The starting design is a 66-residue minibinder aimed at a putative cyclic nucleotide-binding protein from Legionellaceae. All structures and binding effects here are computed, not measured.

Target: MDTINSLSQIDKIPMLSRASIFTGVGFIEQKMLADKCTVVAYKPEETVIEQGEIGDRLYIIIKGTVEVCVKTNSKGWKRINTLGPGDVFGEIAILRNIRRTARIVTITACQFLTINAKDFLDVYQYFPARARDNIQLVVAKRLQESGVYVRM

Starting binder: MTTYYVWVPRKDAELFDRILEEREEVDLTGVEIQRYDDDPEGVRYILIAMSEEDMRQLQRVMRRRQ

Here is the predicted structure of the unmutated complex.
């Protein structure tokens, strides 16, 4: 069976443009991202990202829904969000250079575009400043949703 | 319990590290602690599965010893 990454670059660009986190990213930068993305599939109830692990890639949801969970105790988890087509996850670890801040589990069968951290960051530096600022604001908001910020 | 994203100014980071290591005044059982020392102005910590009460105690201890 050899059906992996059957999407053309043209097909991937519309999927990238749906991601609101990338508002203000130009067509050239989207094409650069598309060149580095691959398509992966998951079954329902599969863990895609585990909280506390080193994160080296991000994901864009093409199809399906996932739940975002954070640990409440040694065996407990709390759902803090659900994400669907056009949403991005896994970006926090890359953009803040920290371990995964949440567990991501598929609710349905899912398809994702995925890109490794190095390739993403290589393109990210060419994003217009306004687009980078928007992404950082989204990251800050998502961190607030996953926990509590404290300044000592 | 939840995750706490803690930032400590550089001048206080050594003290905060000692408080976390000593564990005499705060119960950190079951808490995962991550430390990120990549900013000259301060140190970032992520405390996973930390209770609000223990976090308040940690803050009280820190304020007292600063």
């Amino acid at each position: 069976m050899d059906t992996i990454n059957s999407l053309s670059q043209i097909d991937k660009i519309p999927m990238l443009s749906r991601a609101s986190i990338f508002t203000g990213v130009g067509f050239i930068e989207q094409k650069m991202l598309a060149d580095k993305c691959t398509v992966v599939a998951y079954k329902p109830e599969e863990t895609v990202i585990e909280q506390g692990e080193i994160g080296d890639r991000l994901y864009i949801i093409i199809k399906g829904t996932v739940e975002v969970c954070v640990k409440t105790n040694s065996k407990g988890w709390k759902r803090i969000n659900t994400l669907g087509p056009g949403d991005v996850f896994g970006e926090i670890a890359i953009l803040r250079n920290i371990r995964r801040t949440a567990r991501i589990v598929t609710i349905t069968a899912c398809q994702f575009l995925t890109i490794n951290a190095k390739d993403f960051l290589d393109v990210y530096q060419y994003f217009p400043a306004r687009a980078r600022d928007n992404i950082q604001l989204v990251v800050a908001k998502r961190l607030q949703e996953s926990g509590v910020y404290v300044r000592m | 319990m939840t995750t706490y994203y803690v930032w400590v100014p550089r001048k206080d980071a050594e003290l905060f590290d000692r408080i976390l290591e000593e564990r005499e005044e705060v119960d950190l059982t079951g808490v995962e602690i991550q430390r990120y020392d990549d900013d000259p102005e301060g140190v970032r910590y992520i405390l996973i599965a930390m209770s609000e009460e223990d976090m308040r105690q940690l803050q009280r201890v820190m304020r007292r010893r600063q």

The binder's first strand pairs with the target's C-terminal strand, forming backbone hydrogen bonds to V148, V150 and M152. Its second and third strands lie against the target's R96–R99 stretch, Q51 and K71, while its helices help surround the target's M152. Each mutant is compared with the parent, the best design so far.

The first mutant carries V6I and I46V. Binder V6 touches the target's M152, and I46 touches its I98. Is affinity predicted to rise or fall?

Result: It is predicted to rise, and this mutant becomes the parent. I6 stays on M152, V46 loses steady target contact, and binder R44 gains a hydrogen bond to the target's N97 backbone. Isoleucine may fill the space beside M152 better, though neither mutation is tested alone.

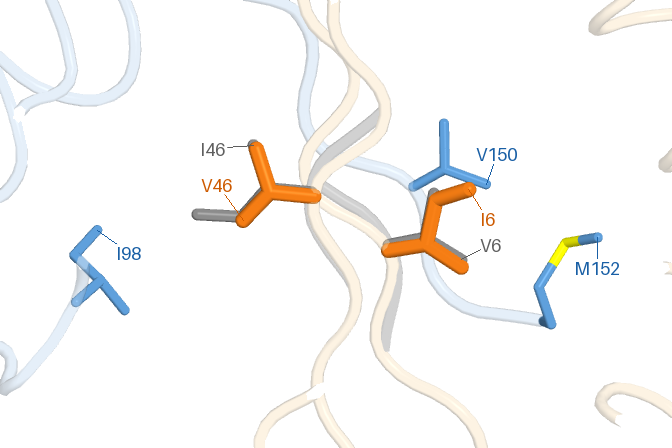
V6I and I46V near target I98, V150 and M152, with old side chains gray, new ones orange and target residues blue. Throughout, dashed lines are the polar contacts of just the one model drawn; the text counts only contacts that most of the models share.

Binder Y4 rests on target V148 and V150. Y5 pairs with their backbone, contacts T101, L143, G147 and Y149, and hydrogen-bonds to S146. Do Y4D and Y5F strengthen predicted binding?

Result: No, predicted binding is far weaker, with no reliable placement of the binder. Aspartate probably suits the nonpolar valines poorly, and phenylalanine lacks tyrosine's hydrogen-bonding hydroxyl.

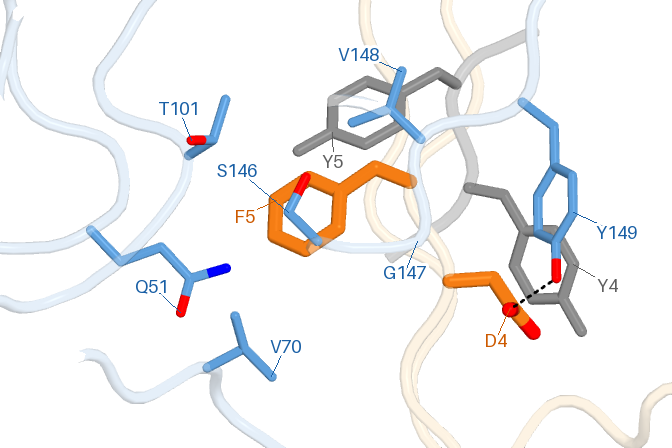
Y4D and Y5F near target T101 and S146–Y149.

Binder Y4 covers target V148 and V150, while L58, in the second helix, only grazes M152. With Y4L and L58F, is a gain or a loss of affinity expected?

Result: A large predicted loss, leaving the binding mode uncertain. Leucine is nonpolar, so greasiness alone may not suffice at position 4. Alternatively, phenylalanine may crowd the helix.

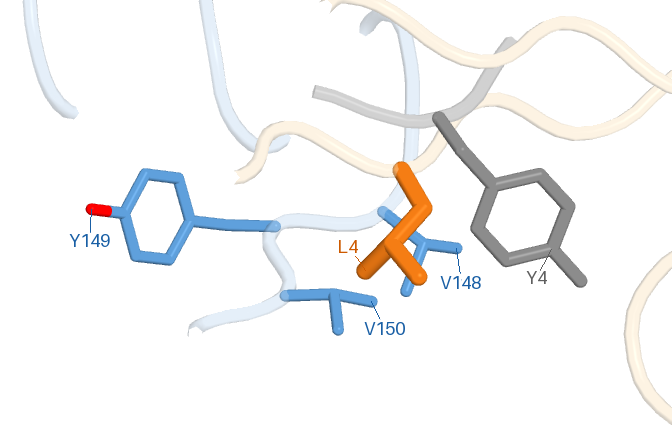
Y4L laid onto the parent's pose, beside target V148–V150.

Binder T3 hydrogen-bonds to target Q51 and pairs with V148, and L58 sits at the edge of M152. Should we expect T3Q and L58Y to leave binding intact or change it?

Result: Change it, much for the worse in the prediction, and no dependable complex emerges. Both mutants with a ring at 58 fail, suggesting limited room there, although each carries another mutation.

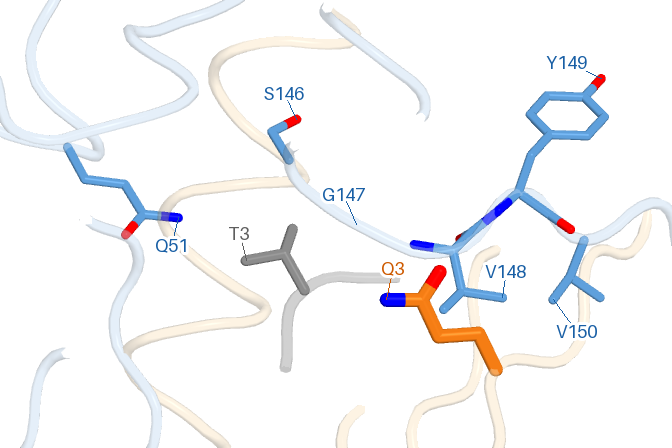
T3Q laid onto the parent's pose, near target Q51 and S146–V150.

Binder R44 hydrogen-bonds to the backbone of target R96 and N97, and M55 lies against V150 and M152. Are R44E and M55F predicted to help or hurt?

Result: They hurt predicted binding badly, and the binder's position becomes unclear. Glutamate cannot donate hydrogen bonds to backbone carbonyls as arginine can, and a rigid ring may fit poorly at 55.

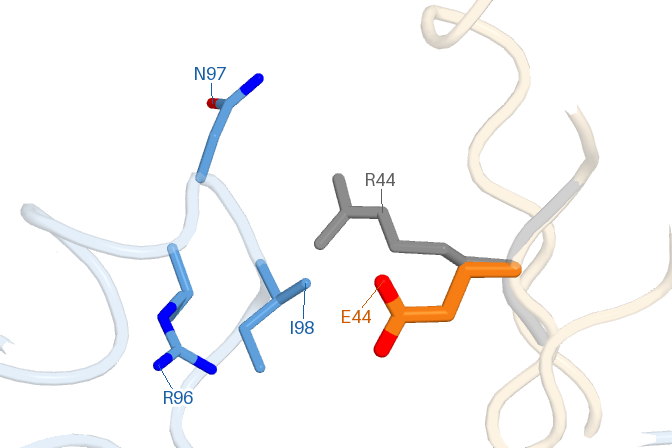
R44E laid onto the parent's pose, beside target R96–I98.

Binder E32 skims target G52, while Y36 leans on I98 and hydrogen-bonds to the R99 backbone. What do E32P and Y36F do to the complex's predicted strength?

Result: They weaken the modelled complex. P32 settles against G52 and F36 keeps I98, but the R99 bond disappears, as do binder T3's bond to Q51 and R44's to R96. The missing hydroxyl may matter, and proline could also distort the strand.

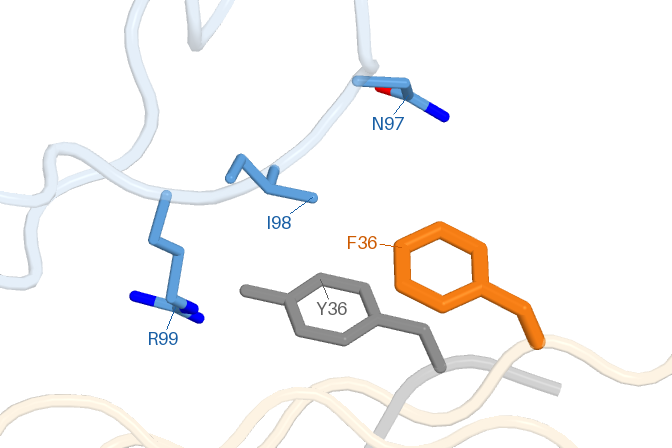
Y36F beside target N97–R99.

Binder Y4 lies on the target's strand valines, and Y5 reaches T101, L143 and S146–V150. Does a mutant with Y4W and Y5M gain or lose predicted affinity?

Result: It loses a great deal of predicted affinity. W4 still covers V148 and V150, but M5 retains only the backbone pairing with V150. This points toward the loss of Y5's ring and hydroxyl, without clearing tryptophan.

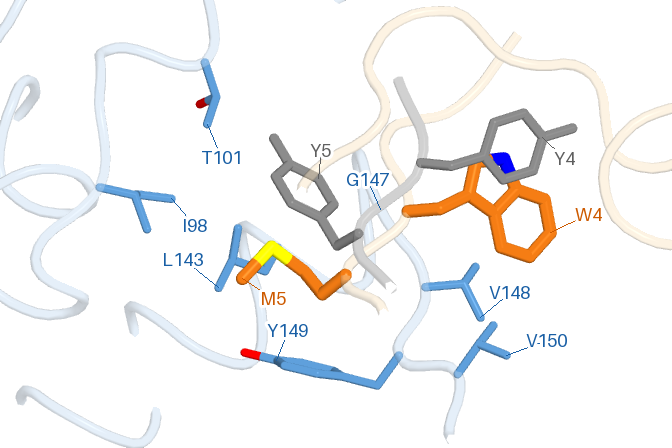
Y4W and Y5M near target T101, L143 and G147–V150.

Binder M1 touches target T72 and N73, and Y4 touches V148 and V150. Do M1I and Y4L tighten binding in the model?

Result: No, predicted binding falls sharply and no trustworthy arrangement is found. Y4L has now fared badly with different partners, which makes it the likelier culprit. A broad ring may cover the valines better.

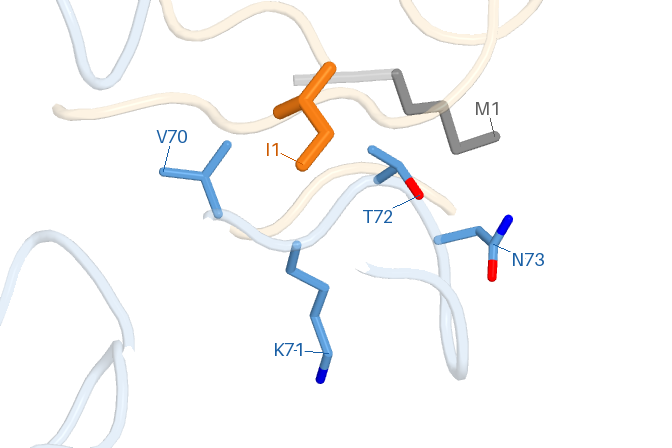
M1I laid onto the parent's pose, near target V70–N73.

Binder D38, in a loop, hydrogen-bonds to target N97, and M55 contacts V150 and M152. Could you say whether D38E and M55A lower or raise the expected affinity?

Result: They lower the expected affinity greatly. The binder docks differently, with A55 against target F27 and I28 and E38 making no lasting contact. Alanine may be too small to support the original interface.

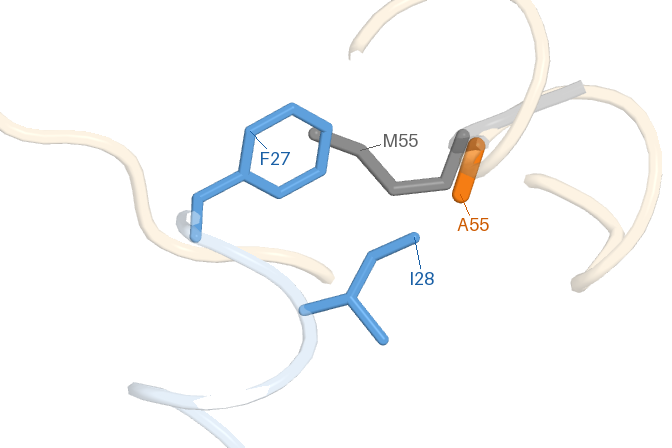
M55A near target F27 and I28, with the parent binder laid onto the mutant's pose.

Binder M1 rests by target T72 and N73, while T3 bonds to Q51 and the V148 backbone. Should M1F and T3Q preserve predicted binding or alter it?

Result: Alter it, for the better in the prediction, and this mutant becomes the parent. F1 lies across target S146, G147 and V148, while binder T2 takes over T72 and bonds to the K71 backbone. Q3 keeps threonine's bonds and adds others to the backbone of T101 and S146, probably thanks to its longer reach. The credit cannot be divided, but the earlier failure of T3Q with L58Y now points more toward L58Y.

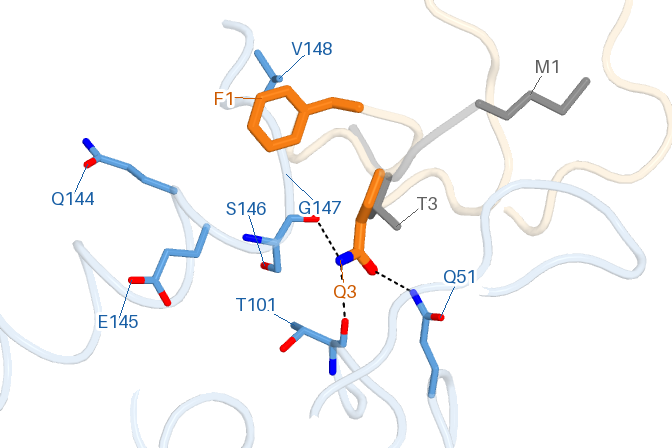
M1F and T3Q near target Q51, T101 and S146–V148.

Binder Y5 nestles among target T101, L143, G147 and Y149 and bonds to S146, while Y36 holds I98 and the R99 backbone. In the model, do Y5M and Y36E help or hurt?

Result: They hurt predicted binding severely. M5 keeps the strand pairing, L143 and Y149 but loses T101, S146 and G147, and E36 hardly reaches R99. Neither replacement offers a ring tipped with a hydrogen-bond donor, which may be what both sites need.

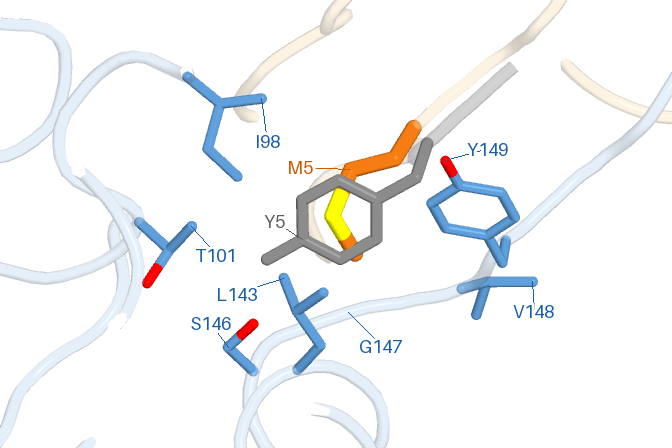
Y5M near target T101, L143 and S146–Y149.

Binder E32 brushes target G52, and M55 sits on V150. How do E32W and M55L affect the computed strength of the complex?

Result: They reduce its computed strength. W32 meets G52 and L55 keeps V150, but binder I48, L58 and Q59 lose K71, M152 and V150 respectively. Branched leucine may shift the helix, though tryptophan could equally be responsible.

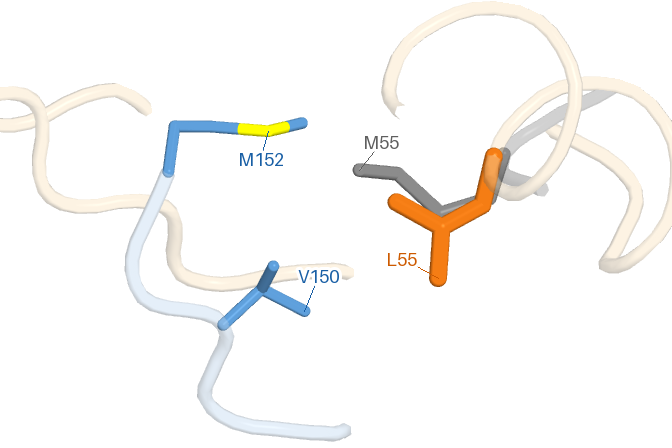
M55L beside target V150 and M152.

Binder T2 touches target T72 and bonds to the K71 backbone, and Y5 spans T101, L143 and S146–V150. Is affinity predicted to go up or down with T2V and Y5N?

Result: Far down in the prediction, with no credible docking. Valine lacks threonine's hydroxyl, and asparagine is probably too short and polar to replace the ring at 5.

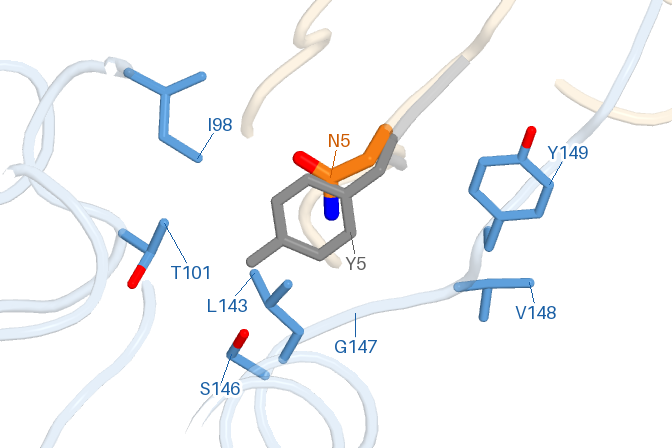
Y5N laid onto the parent's pose, near target T101, L143 and S146–Y149.

Binder F16, in the first helix, contacts target M152, and R44 bonds to the R96 and N97 backbone. Do F16Y and R44Q make predicted binding stronger?

Result: No, it is predicted to be much weaker, and the pose is unresolved. Glutamine lacks arginine's reach and charge, and a hydroxyl at 16 may be unwelcome beside the nonpolar methionine.

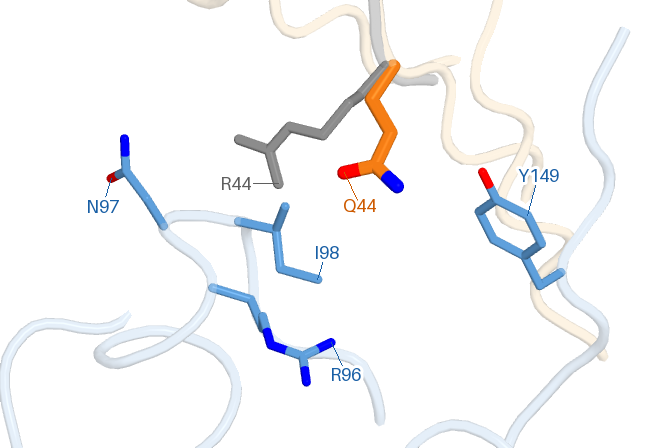
R44Q laid onto the parent's pose, near target R96–I98.

Binder E32 and D38 make only glancing contact with target G52 and N97 respectively. Would you expect E32H and D38S to lose or gain affinity?

Result: They lose predicted affinity. Neither new residue touches the target steadily, and binder F1 moves from S146–V148 to T72. The contacts do not readily explain the loss, though removing acids near the target's R96 and R99 might contribute.

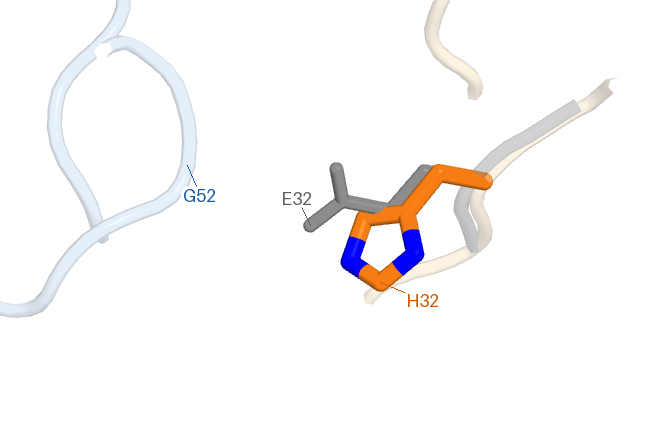
E32H near target G52.

Binder I48 sits against target Q51 and K71, and Q59 against V150 and M152. Are I48Y and Q59I expected to leave binding as it is?

Result: No, they make predicted binding far worse. I59 keeps both partners, but Y48 loses K71, and binder F1 shifts to T72 and N73. Tyrosine may be too bulky for that spot.

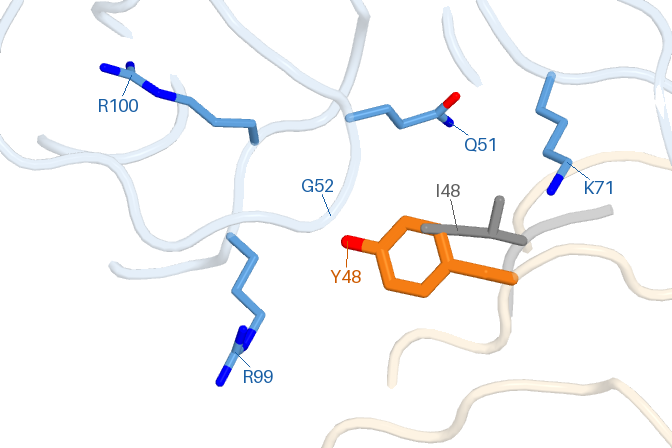
I48Y near target Q51, G52 and K71.

Binder Q3 hydrogen-bonds to target Q51 and the backbone of T101, S146 and V148, while E32 just reaches G52. Do Q3Y and E32Y help or hurt the prediction?

Result: They hurt predicted binding greatly, leaving no convincing complex. A rigid ring probably cannot reproduce the bonds of glutamine's amide, and E32Y may add to the loss.

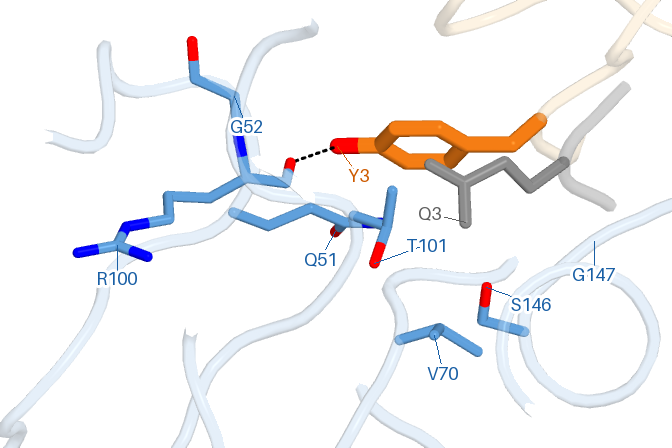
Q3Y laid onto the parent's pose, near target Q51, T101 and S146.

Binder Y36 covers target I98 and bonds to the R99 backbone, and R44 bonds to the backbone of R96 and N97. What do Y36A and R44L do to the modelled complex?

Result: They weaken it greatly in the model. A36 scarcely meets N97 and I98, and L44 has no stable target contact. Neither side chain can hydrogen-bond, which probably leaves this stretch of the target unanchored.

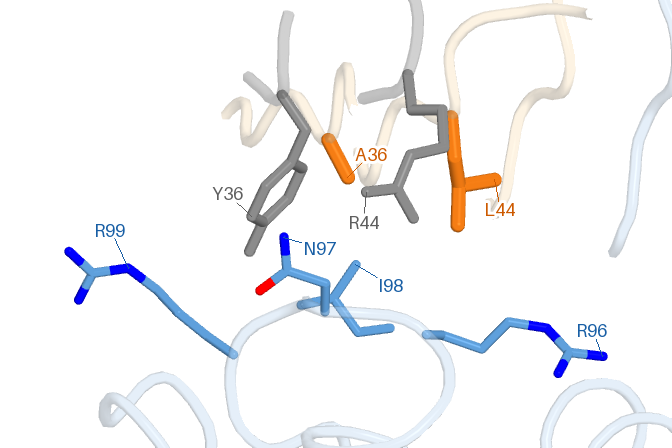
Y36A and R44L beside target R96–R99.

Binder F16 adjoins target M152, and Y36 engages I98 and R99. Do F16W and Y36K bring a predicted gain or loss of affinity?

Result: A large predicted loss, with the binder's placement in doubt. Tryptophan may overfill the space by M152, while lysine gives up the ring and brings positive charge near the target's R99.

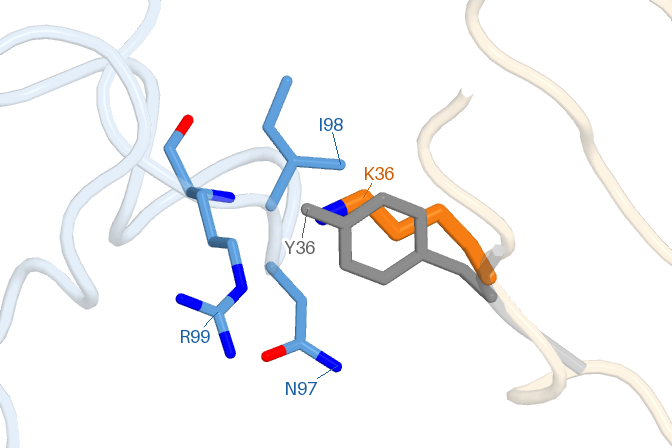
Y36K laid onto the parent's pose, beside target N97–R99.

The best design overall carries M1F, T3Q, V6I and I46V. Its interface is modelled with confidence, and it is predicted to bind far better than the start.

Final binder: FTQYYIWVPRKDAELFDRILEEREEVDLTGVEIQRYDDDPEGVRYVLIAMSEEDMRQLQRVMRRRQ

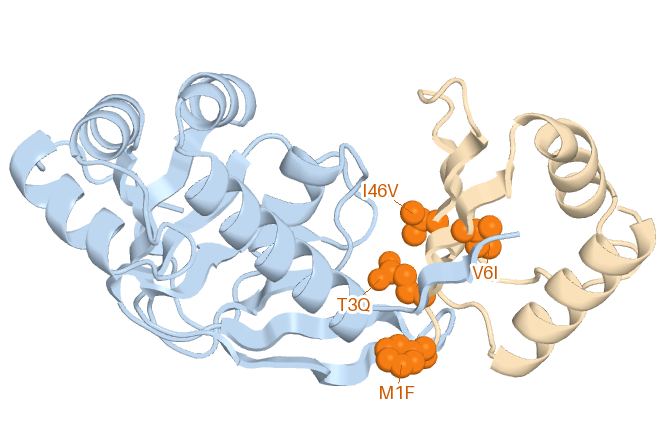
The final complex, with the target pale blue, the binder pale orange and side chains that differ from the start as orange spheres.

Since every mutant changes two positions, preferences for single residues remain inferences. The predictions favor a binder strand paired with target V148–M152, carrying phenylalanine at 1 over S146–V148, glutamine at 3 reaching Q51, T101 and S146, and tyrosines at 4 and 5. They favor a nonpolar surround for the target's M152 and V150, supplied by binder I6, F16, M55 and L58. Along target R96–R99, they favor backbone hydrogen bonds from binder Y36 and R44, with tyrosine's ring over I98.

They disfavor mutants that replace any of those tyrosines, R44 or M55, put larger rings at 16, or introduce rings at 3, 48 or 58. Mutants altering binder E32 also fare worse, despite its marginal contact with the target.